The target is a bacterial DUF1902 domain-containing protein.

Target sequence: MSWDYRVIESGGTFTIHEVHYNDKDAITAISEEPMGPSGQTLEELKDDVEYFLRALTMPVLRREEITFAPMDGK

Starting binder: MKQELTIVVRGRRQRKALRRALRRAARKNPDDPEFVEEASEIMHHLLIAEGQPDGDEVEITVPVSNYDAFEEIIAEALAQ

Predicted starting complex, target first:
């Protein structure tokens, strides 16, 4: 299993969500609400912001087109 | 040997705080794939539960290889 941040588009609005994948790289879950960056130190916050920037370089996911695969990749 | 860990969290704030703590722990332990996989499994269960009303309890049971490490992470996250 893996996870990252991705841009999701829904109804013309673009937001960043936590996204989870199975071992076949299919989406298994997304956060219902948009994520903001966080950390327990300024350095951890900076690291989290960098992951948000990476999300902007990846293809936009269209919420209406997302289908959810099983967690175990059955 | 794995032990079963049972986690009880209540509400969206605790679920989010625990996901953030587990993500940090996994990022700090990239060379421990079993720990990363176990943390990821807990985070996934928390995401599936995200549609639950605020204030509802979510109970998760996951086999883990380092019970004490996960228990410390969870206790710290839920104390915030």
């Amino acid at each position: 299993m893996s996870w990252d941040y991705r841009v999701i588009e829904s109804g013309g609005t673009f937001t960043i969500h936590e996204v989870h994948y199975n071992d076949k790289d299919a989406i298994t879950a997304i956060s219902e609400e948009p994520m903001g960056p966080s950390g327990q130190t300024l350095e951890e916050l900076k690291d989290d912001v960098e992951y948000f920037l990476r999300a902007l370089t990846m293809p936009v996911l269209r919420r209406e087109e997302i289908t959810f695969a099983p967690m175990d990749g059955k | 040997m794995k032990q079963e860990l049972t986690i009880v969290v209540r509400g969206r704030r605790q679920r989010k705080a625990l996901r953030r703590a587990l993500r940090r722990a996994a990022r700090k332990n990239p060379d421990d794939p079993e720990f990363v996989e176990e943390a990821s499994e807990i985070m996934h269960h928390l995401l599936i539960a995200e549609g639950q009303p605020d204030g509802d309890e979510v109970e998760i049971t996951v086999p883990v290889s380092n019970y004490d490490a996960f228990e410390e992470i969870i206790a710290e996250a839920l104390a915030q």

All structures and outcomes here come from a structural model and are plausible predictions, untested by experiment.

## Round 1

What do Arg23→Leu and Arg27→Val do to the starting binder?

Prediction: The pair is strongly deleterious. The arginines lie against target Trp3 and form salt bridges, Arg23 with target Glu18 and Arg27 with target Asp48. Losing these charges may matter, but the new pose is too uncertain to interpret. The starting binder remains the reference.

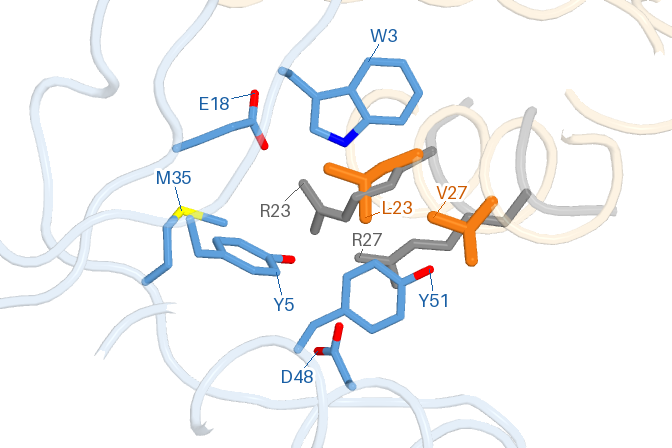
Arg23→Leu and Arg27→Val near target Trp3, Glu18 and Asp48, with old side chains gray, new ones orange and target residues blue. The close-ups each come from a single predicted structure, whose polar contacts are dashed; some don't hold up in repeat predictions, and the text doesn't count them.

## Round 2

How does the binder fare with Arg24→Asn and Ser40→Ala?

Prediction: It scores above the reference and replaces it. In the first helix, Asn24 hydrogen-bonds to target Glu44, where arginine made a salt bridge. In the second, Ala40 trades serine's hydrogen bond to target Trp3 for nonpolar contact. Either replacement could account for the gain.

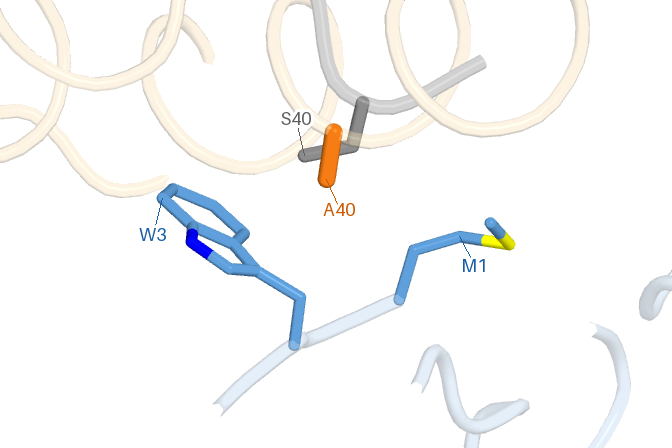
Ser40→Ala beside target Met1 and Trp3.

## Round 3

What follows from Leu47→Met and Glu50→Leu?

Prediction: The result is deleterious. Met47 keeps leucine's contacts with target His20 and Ala29 to Ser31, and adds target Glu18. Leu50, however, cannot make glutamate's hydrogen bond to the backbone of target Glu32, a possible source of the cost.

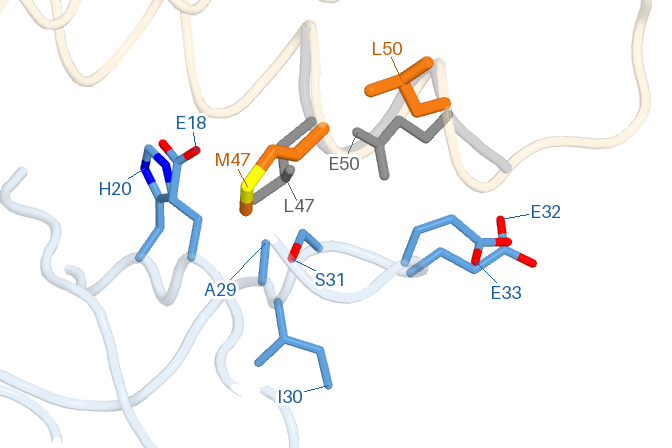
Leu47→Met and Glu50→Leu near target His20, Ser31 and Glu32.

## Round 4

And His44→Ile with Leu47→Ala?

Prediction: This design scores below the reference. Ile44 loses histidine's contacts with target Thr28 and Ala29, including a hydrogen bond, and Ala47 reaches only target His20. Together they probably leave the target's strands too thinly covered.

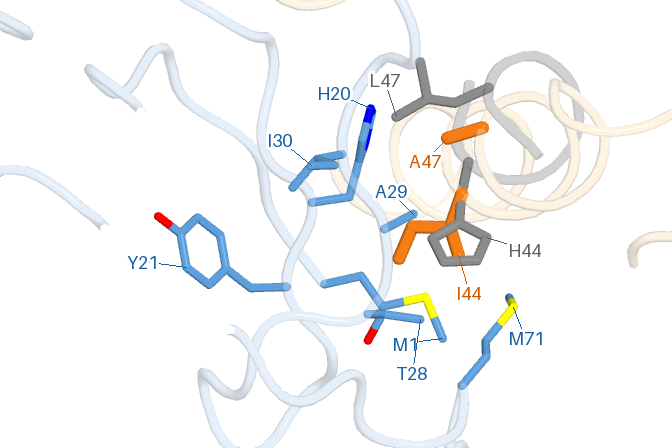
His44→Ile and Leu47→Ala against target His20, Thr28 and Ala29.

## Round 5

What is the effect of Arg27→Thr and Glu41→Leu?

Prediction: It is deleterious. Thr27 touches target Trp3 and Tyr51, but arginine's salt bridge to target Asp48 is gone. Leu41 meets target Met71 as glutamate does, so the lost charge pair is the more apparent explanation.

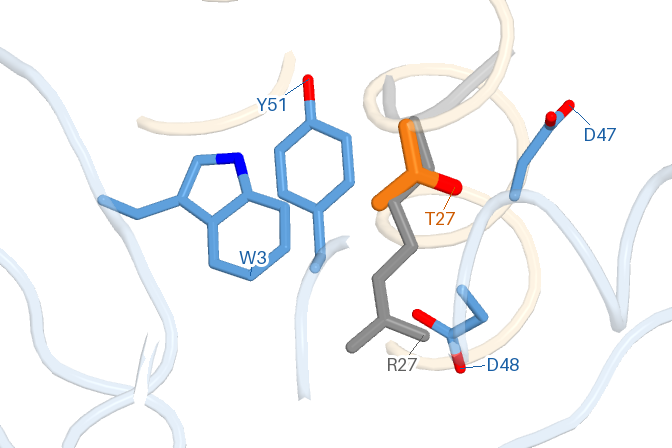
Arg27→Thr near target Asp48 and Tyr51, with the old binder superimposed on the new pose.

## Round 6

Where do Ala26→Gln and Arg27→Lys leave the design?

Prediction: It scores far below the reference. Gln26 hydrogen-bonds to target Trp3, which alanine simply rests against, and Lys27 pairs with target Asp47 as well as Asp48. These contacts look favorable and do not explain the drop, though binder Arg23 loses its bridge to target Glu18.

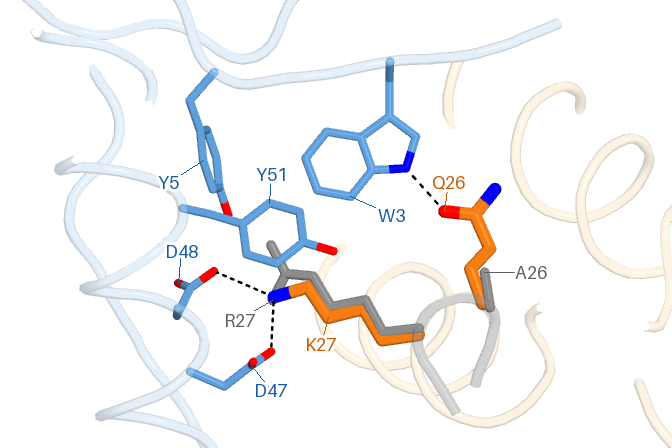
Ala26→Gln and Arg27→Lys near target Trp3, Asp47 and Asp48.

## Round 7

Does Arg12→Lys make a difference?

Prediction: The replacement is neutral and is not kept. Lysine preserves the salt bridge to target Glu33, suggesting that either positive side chain serves.

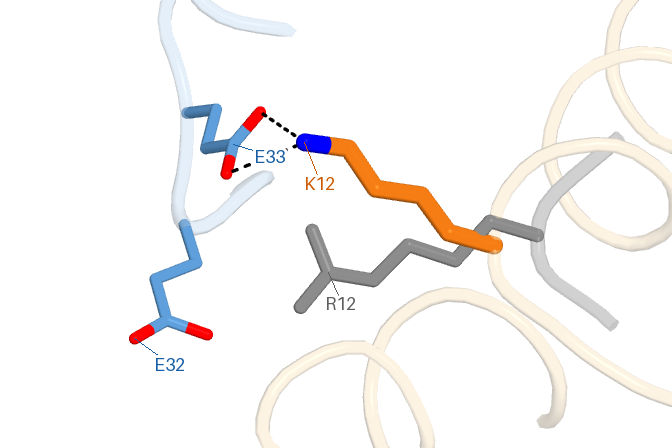
Arg12→Lys beside target Glu32 and Glu33.

## Round 8

What about Ala26→Leu with Ala40→Leu?

Prediction: The combination is deleterious. Both alanines sit against target Trp3. Leu26 only grazes that ring, Leu40 adds target Ser2, and binder His44 loses contact with target His20. The extra bulk may keep the helices from settling closely.

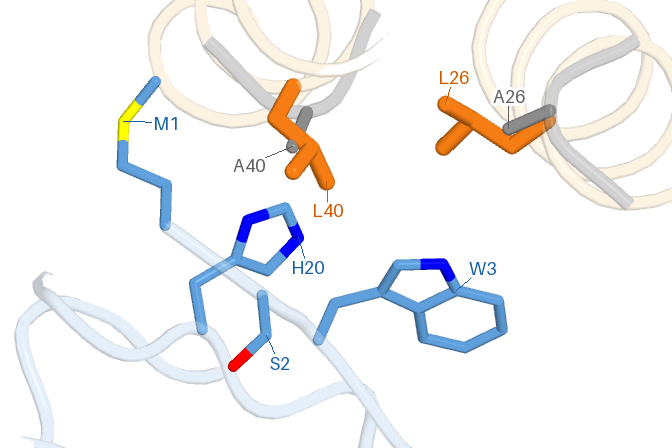
Ala26→Leu and Ala40→Leu around target Met1, Ser2 and Trp3.

## Round 9

How do Lys28→Met and Glu50→Arg compare with the reference?

Prediction: They score below it. Lys28's salt bridge to target Glu44 and Glu50's hydrogen bond to the target Glu32 backbone both vanish, and neither new residue finds a lasting partner. Arginine might seem suited to this acidic target loop, yet it does not engage.

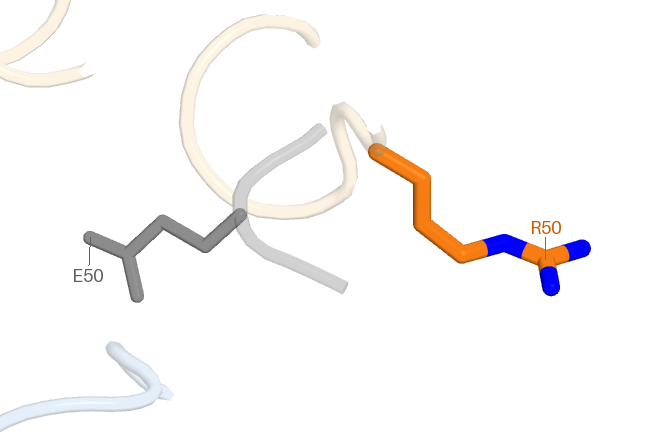
Glu50→Arg with the old binder overlaid on the new pose and no target residue near enough to show.

## Round 10

What happens with Arg12→Val and Glu41→Asp?

Prediction: This pair is deleterious. Asp41 retains glutamate's contact with target Met71, but uncharged Val12 gives up the bridge to target Glu33. Since lysine is tolerated there, the missing charge is a reasonable suspect.

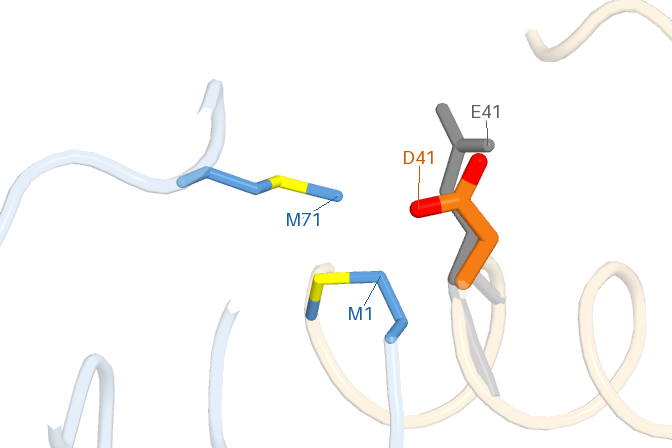
Glu41→Asp near target Met1 and Met71.

## Round 11

What does Leu47→Gln do alone?

Prediction: The design scores below the reference. Glutamine still meets target His20, Ile30 and Ser31 but loses Ala29. A polar amide probably suits this spot less well than a hydrocarbon side chain.

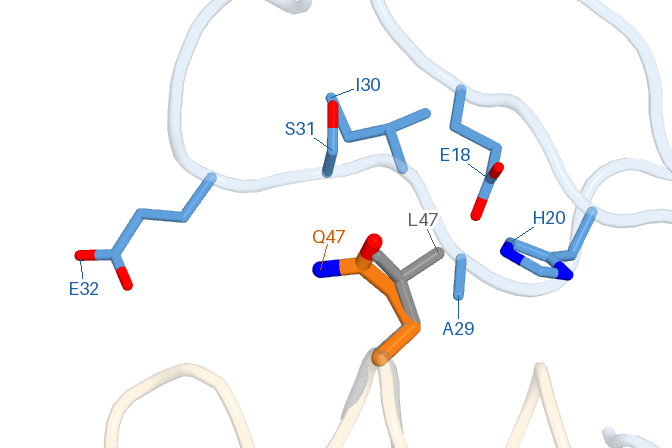
Leu47→Gln against target His20 and Ala29 to Ser31.

## Round 12

And Ala40→Met alone?

Prediction: It is strongly deleterious. Methionine adds target Ser2 to alanine's contacts with Met1 and Trp3, but binder Ala26 and Val36 both part from that tryptophan. As with leucine, a larger side chain seems to crowd the site.

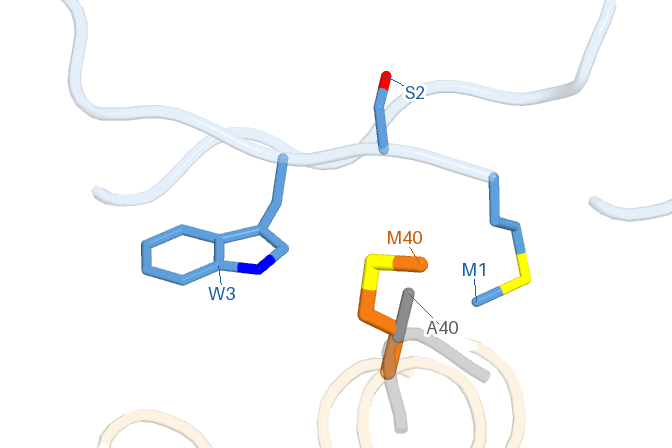
Ala40→Met beside target Met1, Ser2 and Trp3.

## Round 13

What comes of Arg23→Trp with His44→Phe?

Prediction: The design scores far below the reference. Trp23 lies along target Trp3 to Tyr5, without arginine's hydrogen bond to Tyr5 or bridge to Glu18. Phe44 keeps histidine's contact with target Thr28, Ala29 and Met71, but not Met1 or His20. This round alone cannot divide the blame.

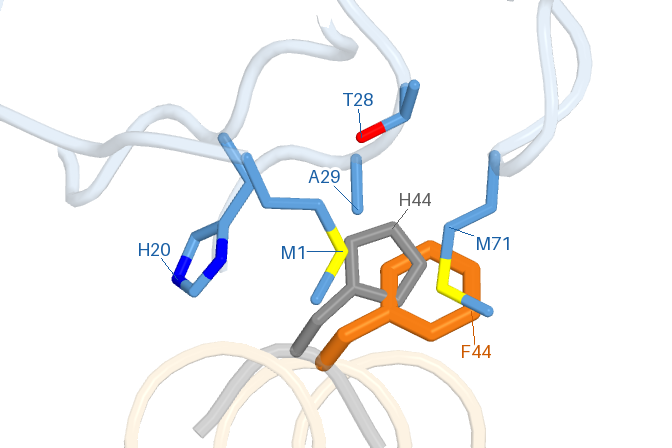
His44→Phe among target Met1, His20, Thr28, Ala29 and Met71.

## Round 14

What if His44→Phe comes with Leu47→Val?

Prediction: The pair is beneficial and becomes the reference. Phe44 covers the same patch as histidine, target Met1, His20, Thr28, Ala29 and Met71, without the hydrogen bond. Val47 touches target His20 and Ser31, relinquishing Ala29 and Ile30. A nonpolar ring and a compact neighbor may fit well together, which also points to Trp23 as the likelier liability in round 13.

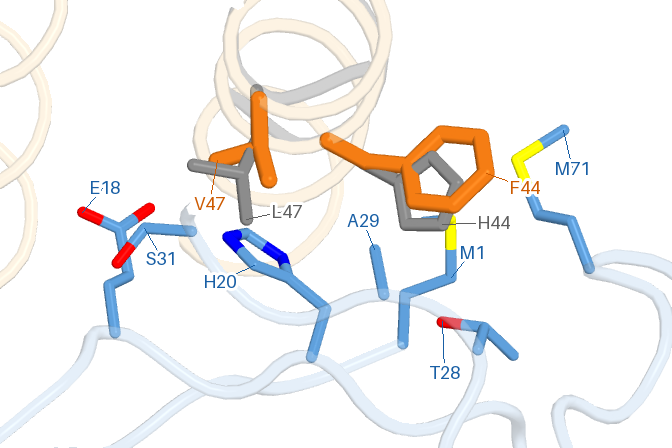
His44→Phe and Leu47→Val against target His20, Thr28, Ser31 and Met71.

## Round 15

How does Ala26→Gly fare?

Prediction: It scores above the reference and is carried forward. Glycine gives up alanine's contact with target Trp3. Meanwhile binder Arg23 exchanges its bridge to target Glu18 for hydrogen bonds to target Ser38, and binder Arg27 settles against target Asp48. Removing the methyl group may let the helix seat better.

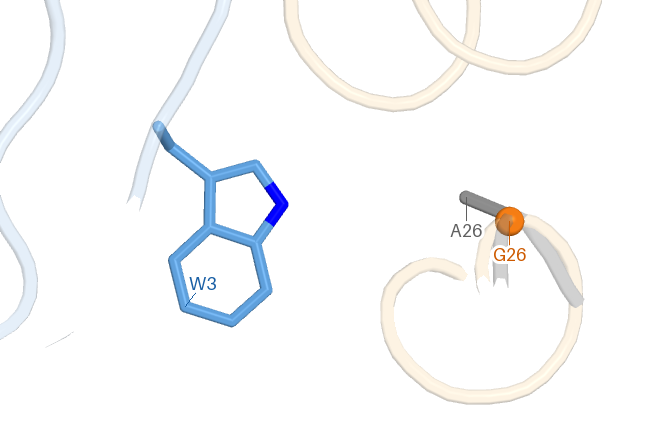
Ala26→Gly beside target Trp3.

## Round 16

What do Arg23→Leu and Glu50→Lys bring?

Prediction: They are strongly deleterious. Leu23 keeps contact with target Trp3 but loses arginine's polar links to target Tyr5, Ser38 and Asp48. Lys50 merely brushes target Glu32, whereas glutamate hydrogen-bonds to the backbone of target Glu32 and Glu33. Both helices appear to lose an anchor.

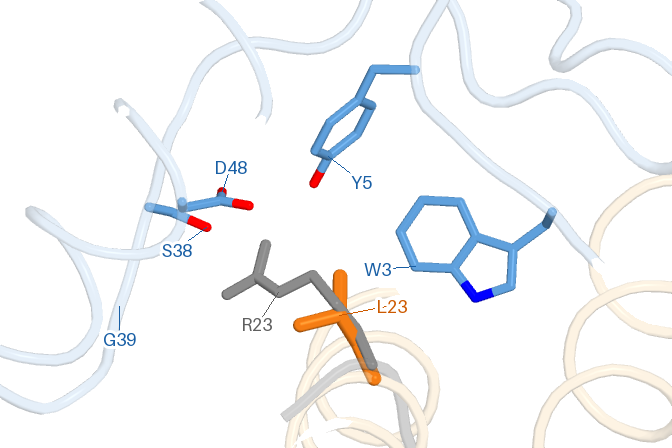
Arg23→Leu near target Trp3, Tyr5, Ser38 and Asp48.

## Round 17

Do Gln14→Arg and Glu37→Lys matter?

Prediction: They are neutral, so the reference stands. Binder position 14 has no persistent target contact with either residue, and position 37 only skims target Met1, which probably explains the indifference to charge.

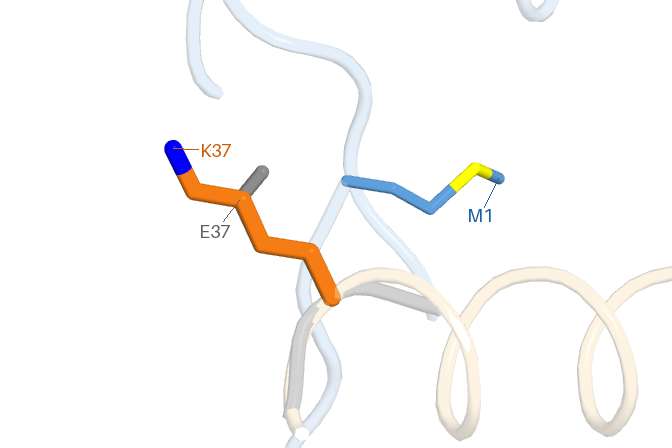
Glu37→Lys near target Met1.

## The overall best

The round 15 design scores far above the start, with a confidently modelled interface. It carries Arg24→Asn, Ala26→Gly, Ser40→Ala, His44→Phe and Leu47→Val.

Final binder: MKQELTIVVRGRRQRKALRRALRNAGRKNPDDPEFVEEAAEIMFHLVIAEGQPDGDEVEITVPVSNYDAFEEIIAEALAQ

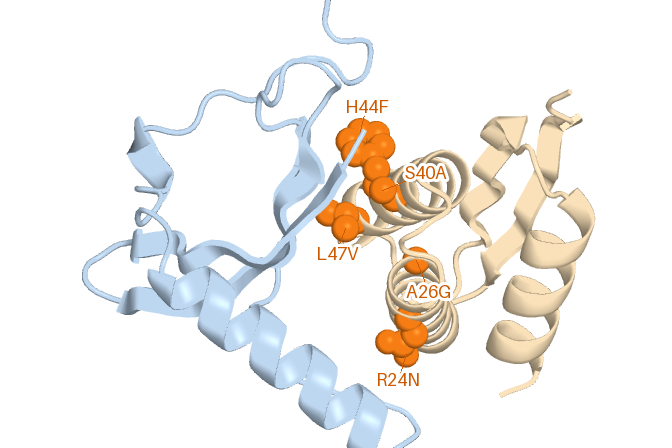
The final complex, with the target pale blue, the binder pale orange and side chains that differ from the start as orange spheres.

## What does this target want?

On the binder's first helix, the predictions favor positive and polar side chains facing the target's acidic residues: Arg23 and Arg27 at Asp48, and Asn24 and Lys28 at Glu44. The arginines also offer long stems that rest against target Trp3 and Tyr51. Every design replacing either scores far or plainly lower, though always with a second replacement.

On the second helix, they favor an aromatic Phe44 over target Met1, His20, Thr28 and Met71, with a compact, nonpolar Val47 alongside; these two are supported as a pair. Glu50 hydrogen-bonds to the backbone of the target's Glu32–Glu33 loop and appears worth keeping despite the like charges.

Near target Trp3, small residues are preferred: glycine at binder position 26 and alanine at 40. The predictions argue against bulk at either site, glutamine at 47, and giving up the arginines at 23 and 27 or the glutamate at 50.